# Interface variants of a minibinder against CbiG

The binder covered a largely hydrophobic stretch of β-sheet, and the loops beside it, on the cobalamin biosynthesis protein CbiG from Enterobacteriaceae. In the 76-residue starting design, one binder strand paired with a target strand, while two helices lay against the neighboring surface.

Target sequence: MVRRRIYRALSRCDQRGFIPVSDLARLPALDALICVTLRRSLPPLPVPHWKLVPQRVVAGIGCRRDTPCALLSTLLDRQLAAQRLDPLALKAIGSVSLKANEPGLRQLAHRCRVPFETFSAEALREHEHRFPASSFVRETVGVGSVSGPVAWLLSQGNLSGETLREQGVTITLGVTH

Starting binder sequence: QENYLKGLNSPDKKMAVAAIDEPPPSLEEILELLKRAIEHMKELKKIMKDPQKGQDIINTLELVKKKVEKKIKEEQ

Structure prediction before any mutation:
């Protein structure tokens, strides 16, 4: 089974693809629609509908020691909103192994009910060339950036948007299969 | 096959599932999402002002779940 296409707009049933969200407004009359999506919101739809959100979003996060969970949570939601992604789509957060016991990050993962993944500085270094570097981060962690390489590893290179950098926090999002 | 998802009480009821993002989720992933949504709605119904509204949603999701299960079985 190469592709599973249960559900299509009636006028597009013979098509071999997914229907863009904008095309949902052109659907024939239906009694109900189940929307499976990572999107934070849908356009107005002329039929009763429900949204189901697959867990496919990963977040690489860098932060200073003792950064509060409240700040991390606020900035994570802001980054998700900037990419128009539903928070329910979150699958994992990650950081560098030096941060494995960082209380704010552990608390964030617990609140989000997702795993907290860590990667060695060596593993991150293989991908640091793809992201802007910080000499301070390199001296502290041994790699020029954290959030970008972590998101790259978690998503197998499928990044979503730019890196958020605010108040000593960096957040880069990726999307998995 | 376009309208294989139908209501239990009406042969004319037309339902669809649209997967909006690439790559599309598998039938098995959709089934798991439906199971979780049904479970969540059952808990929410316990505290709803109008529990019949919650039950109507559960019934709709259960119907969709049965149709997805049937499709998975047919493709094995």

All structures and changes in binding described here were computed, not measured. Each mutant carried swaps in the binder and was compared with the working design, the best one up to that point.

## 1. Positions 12, 19 and 29

Predicted binding, given D to H at position 12, A to M at position 19 and E to P at position 29, dropped sharply. No reliable complex emerged. Proline could not keep binder E29's salt bridge to target R56 and may have disturbed the first helix, though its effect was not isolated.

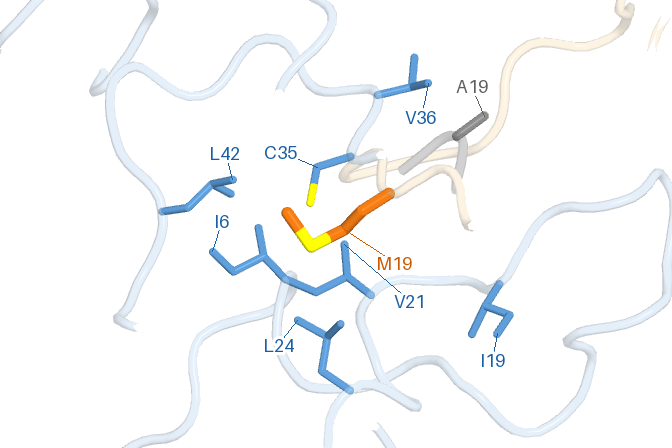
A to M at position 19, with the old side chain gray, the new one orange and target residues, including C35 and V36, blue. The close-ups each come from a single predicted structure, whose polar contacts are dashed; the text goes by what most predictions agree on, which may be fewer bonds.

## 2. Positions 5 and 37

All told, the mutant with L to F at position 5 and A to L at position 37 was predicted to bind more weakly. Binder L5 had rested against target Y7, and A37 had grazed target L52. The mutant's placement was too uncertain to show a cause.

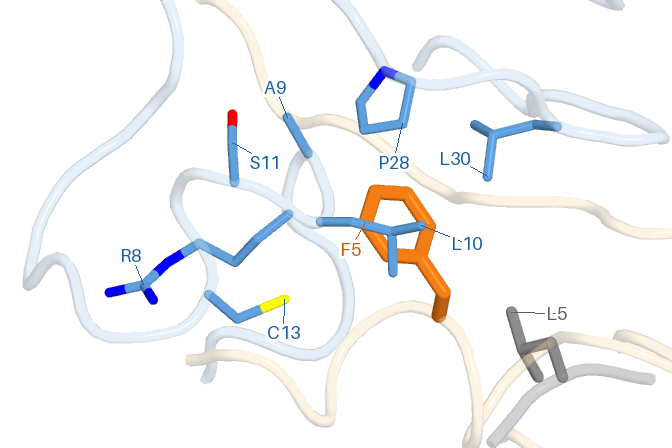
L to F at position 5, overlaid on the earlier pose near target R8, A9 and L10.

## 3. Positions 14 and 15

Against the target, the mutant with K to N at position 14 and M to I at position 15 was predicted to perform better, and it became the working design. Binder N14 gained a hydrogen bond to the backbone of target A29, giving up packing with L30 and pairing with A32. Binder I15 still met target A32 in a shifted pose, and its β-branched shape may have suited the strand.

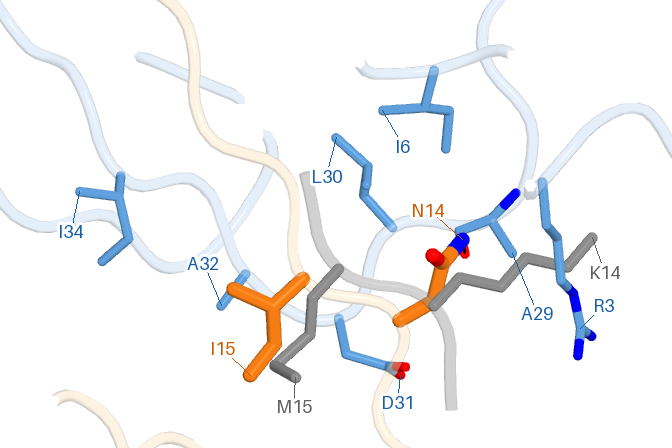
K to N at position 14 and M to I at position 15, beside target A29 through A32.

## 4. Positions 14 and 37

When N to K at position 14 and A to I at position 37 were applied, binding was expected to weaken. Binder K14 recovered its original contacts, and I37 packed against target L52. The pose moved and binder I20 left target G17, but the contacts gave no clear explanation.

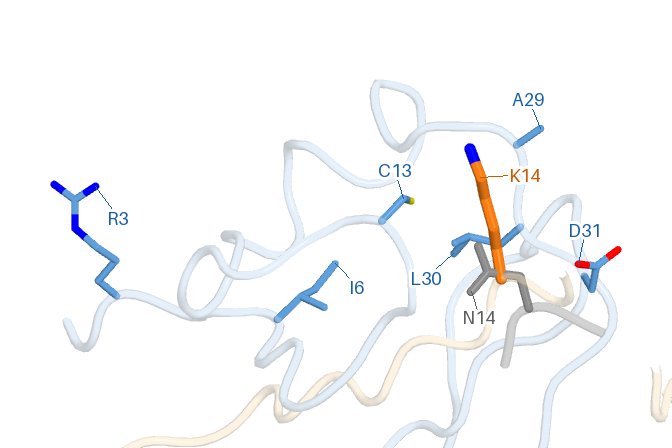
N to K at position 14, near target A29, L30 and D31.

## 5. Positions 15 and 41

Modelled binding, given I to R at position 15 and M to V at position 41, fell steeply. Binder V41 reached target W50, but R15 lay against target L30 instead of A32, and binder N14 lost hydrogen bonds to target A29 and D31. A long, charged side chain may have unsettled this end of the strand.

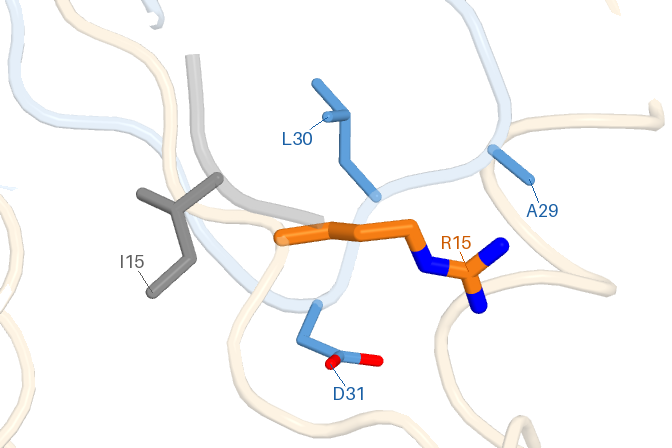
I to R at position 15, with the old binder overlaid on the new pose near target A29, L30 and D31.

## 6. Positions 14 and 37

Overall, the mutant with N to K at position 14 and A to E at position 37 was predicted to bind more strongly, and both swaps were kept. It differed from mutant 4 only at position 37, so glutamate was favored over isoleucine there. Both packed against target L52, suggesting that glutamate's polar tip or better fit to a helix made the difference.

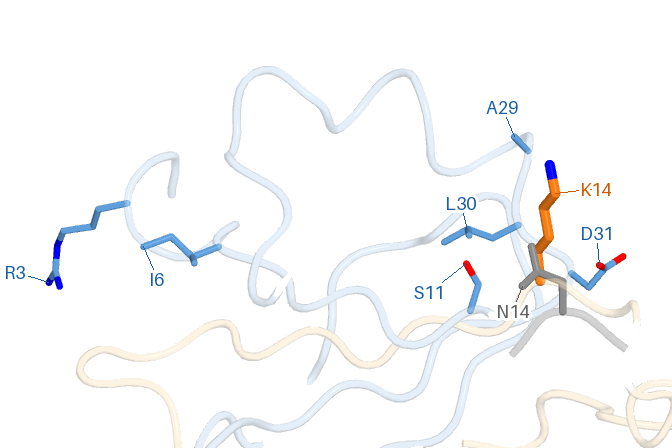
N to K at position 14, near target S11, L30 and D31.

## 7. Positions 4 and 34

The mutant with Y to D at position 4 and L to T at position 34 was predicted to perform on par with the working design and was not kept. Binder D4 only brushed target P48, while T34 gave up most of leucine's packing with target L52, apparently at little net cost.

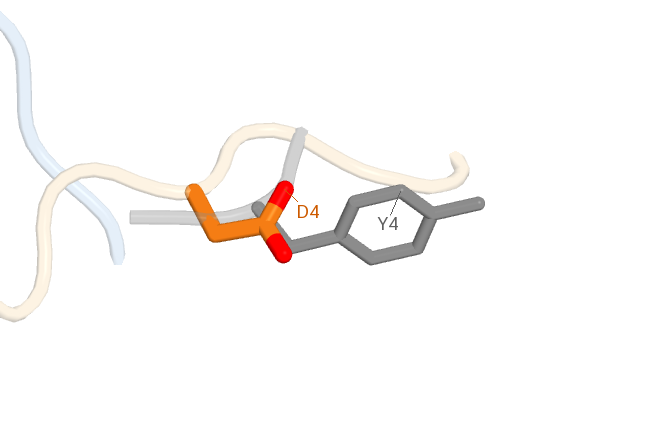
Y to D at position 4, with no target residue close enough to draw.

## 8. Positions 1, 15 and 37

When Q to S at position 1, I to A at position 15 and E to A at position 37 were applied, the modelled hold on the target weakened. The alanines scarcely reached target A32 and L52, and binder V17 lost target I34. Lost packing was the likely cause, since position 1 had no lasting contact in either form.

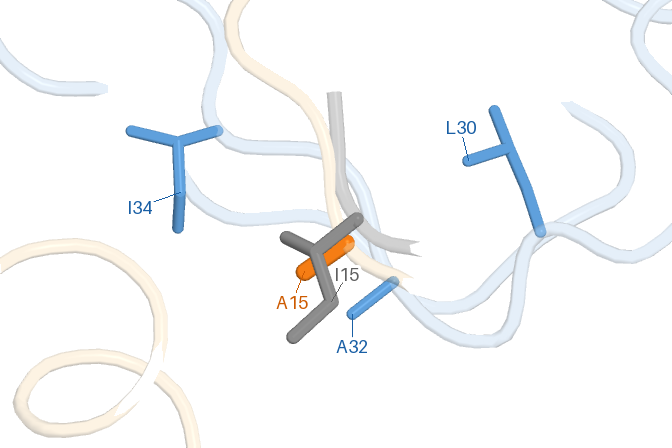
I to A at position 15, beside target L30, A32 and I34.

## 9. Positions 23 and 25

Computed binding, given P to D at positions 23 and 25, dropped. Binder P23 had made a backbone hydrogen bond to target R56 and touched H177, while binder P25 had covered target V36. The aspartates made only glancing contacts, perhaps because the loop became more flexible and less hydrophobic.

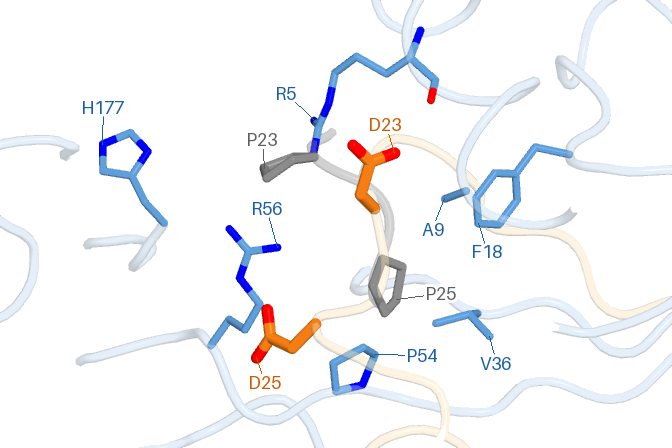
P to D at positions 23 and 25, near target V36, R56 and H177.

## 10. Positions 3, 14 and 21

On balance, the mutant with N to E at position 3, K to R at position 14 and D to E at position 21 was predicted to bind more weakly. Binder R14 added a hydrogen bond to target A29, E21 retained target T37 and L38, and E3 stayed unengaged. The pose shifted, but these contacts did not explain the decline.

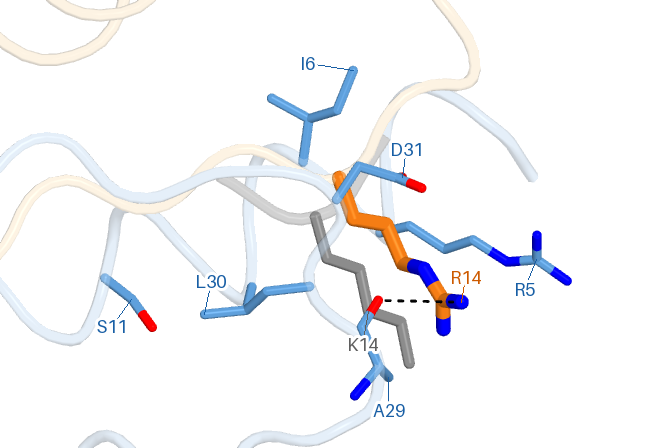
K to R at position 14, near target A29, L30 and D31.

## 11. Positions 17, 27 and 36

Against the target, the mutant with V to F at position 17, L to I at position 27 and R to Y at position 36 was predicted to fare worse. Binder F17 reached target L10 but lost backbone pairing with R8, and binder I15 left target A32, possibly through crowding. Binder Y36 lacked arginine's hydrogen bond to target Q55, while position 27 remained without steady contact.

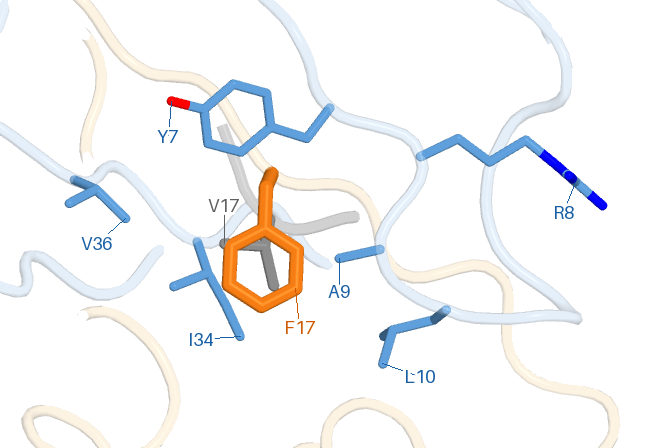
V to F at position 17, among target R8, L10 and I34.

## 12. Positions 4, 60 and 71

When Y to D at position 4, T to F at position 60 and K to R at position 71 were applied, binding was expected to strengthen, and all were carried forward. Unlike threonine, binder F60 packed against target A32 and I34, and L61 now met target W50. This hydrophobic burial was a plausible cause, though not isolated. Binder R71 lay against target R16 despite their like charges, and D4 grazed target P48.

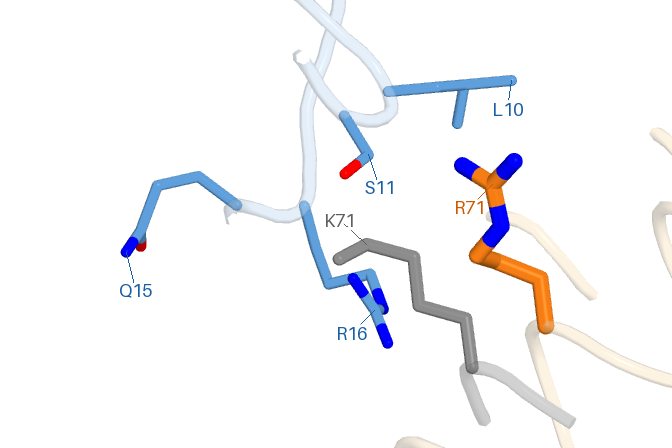
K to R at position 71, near target Q15 and R16.

## 13. Positions 3 and 18

Predicted binding, given N to Q at position 3 and A to I at position 18, stayed level, so the working design stood. Binder Q3 preserved the hydrogen bonds to target H49. Binder I18 kept its backbone pairing and added packing with target L24 and C35, without evident benefit.

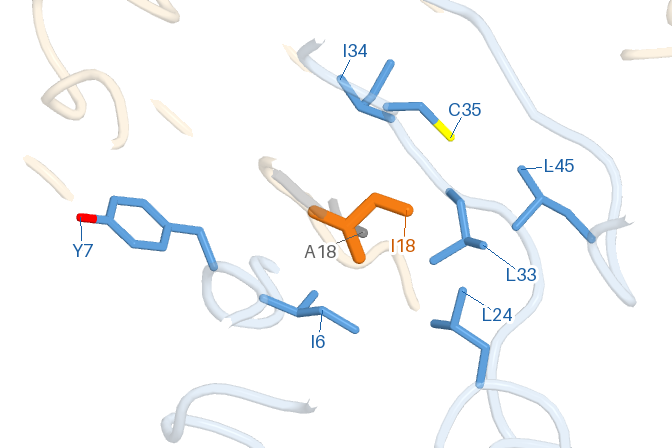
A to I at position 18, near target L24, L33 and C35.

## 14. Position 2

All told, the mutant with E to F at position 2 was predicted to bind about as well and was set aside. Binder E2 had only skimmed target V47, and the ring found no steady partner, suggesting a peripheral position.

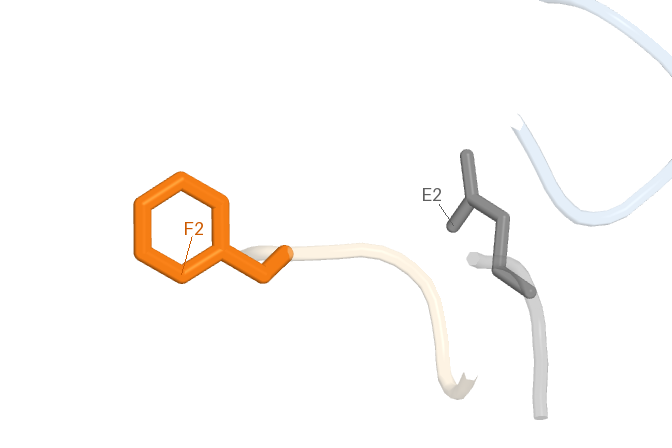
E to F at position 2, with the old binder overlaid on the new pose and no target residue close enough to draw.

## 15. Positions 14, 20 and 75

The mutant with K to I at position 14, I to H at position 20 and E to Q at position 75 was predicted to match the working design, which remained in place. Binder I14 reproduced lysine's contacts, mostly through its backbone. A new hydrogen bond from binder H20 to target R39 may have offset the lost salt bridge between binder E75 and target R16.

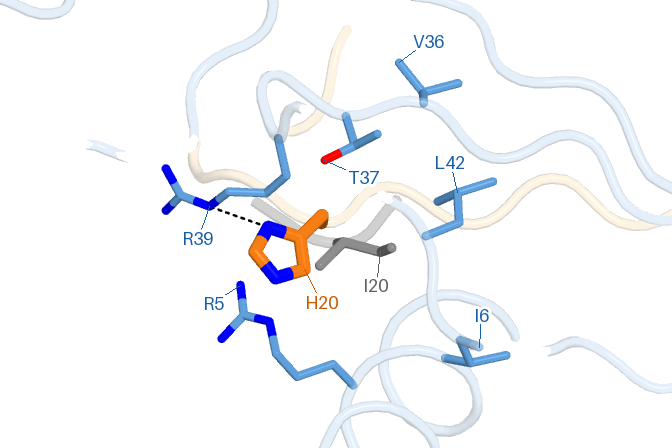
I to H at position 20, beside target V36, T37 and R39.

## 16. Positions 18 and 34

When A to I at position 18 and L to T at position 34 were applied, binding was expected to persist largely unchanged, and neither was kept. Binder I18 met target L24, L33 and C35, while binder T34 drew back from target L52. Both swaps had already appeared in neutral mutants, suggesting that each was tolerated.

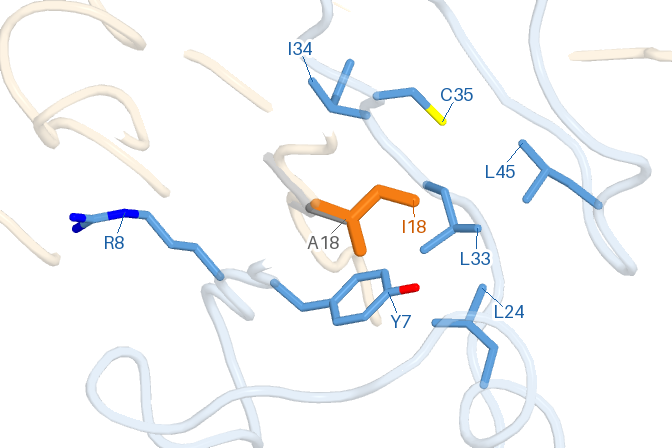
A to I at position 18, among target L24, L33 and C35.

## 17. Position 40

Modelled binding, given H to R at position 40 alone, rose, and this mutant became the working design. Histidine had lacked a steady partner, whereas arginine packed against target L88, probably owing to its longer reach. Binder V17 and A19 also gained backbone pairing with target R8 and I6.

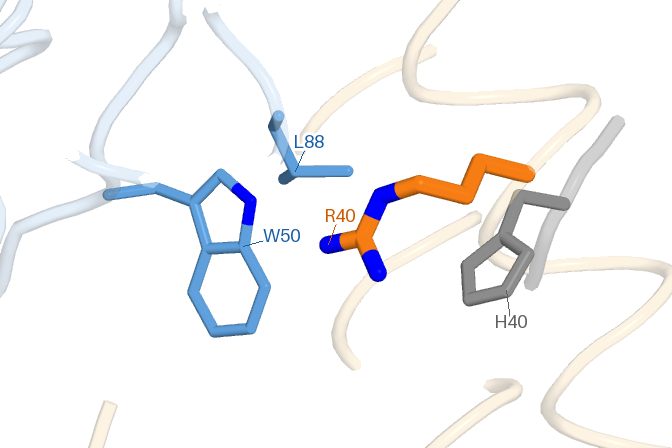
H to R at position 40, near target W50 and L88.

## 18. Positions 8, 18 and 40

Overall, the mutant with L to F at position 8, A to S at position 18 and R to H at position 40 was predicted to bind more weakly. Binder F8 traded target P48 for D31 and A32, and binder S18 lost target Y7. Contact with target L88 and pairing with target I6 also vanished, consistent with undoing the preceding gain, though the other swaps may have contributed.

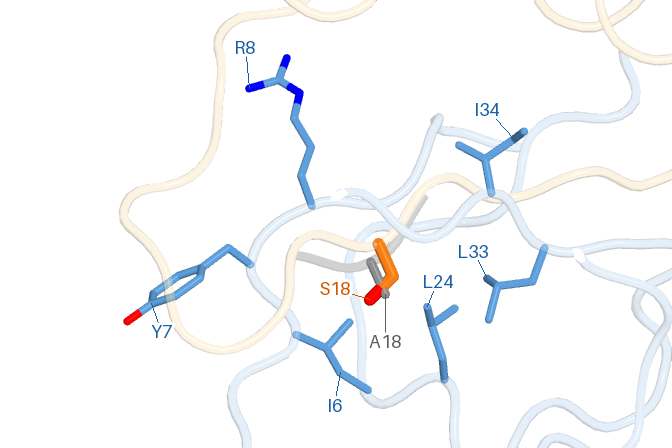
A to S at position 18, near target Y7, L33 and I34.

## What the predictions favored

The best design was mutant 17, predicted to bind far better than the start, with a confidently modelled interface. It differed from the start by carrying D4, I15, E37, R40, F60 and R71.

Final binder sequence: QENDLKGLNSPDKKIAVAAIDEPPPSLEEILELLKREIERMKELKKIMKDPQKGQDIINFLELVKKKVEKRIKEEQ

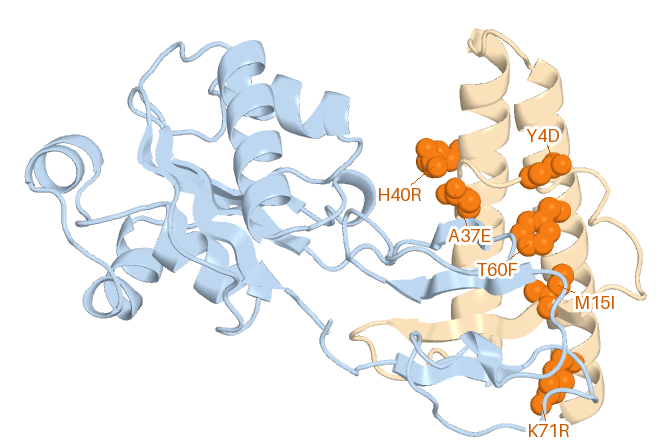
The final complex, with the target pale blue, the binder pale orange and side chains that differ from the start as orange spheres.

The predictions favored a binder strand at positions 14 to 20 whose backbone paired with target D31 to V36 on one side and I6 to L10 on the other. Medium-sized, β-branched hydrophobic residues suited binder positions 15 and 17, over target A32 and I34. Binder positions 14, 18 and 20 each accepted more than one side chain.

On the binder's helices, the predictions favored glutamate at 37, which packed against target L52 and hydrogen-bonded to W50, and a long arginine at 40 reaching target L88. The best design also placed an aromatic ring at 60 over target A32 and I34, with hydrophobic residues at 33, 41, 57, 61 and 64 covering the surface around target I34, W50 and L52.

The changes to avoid, all seen only alongside other swaps, were arginine or alanine at binder position 15, a bulky ring at 17, aspartates in place of the prolines at 23 and 25, proline at 29, and leucine or isoleucine at 37.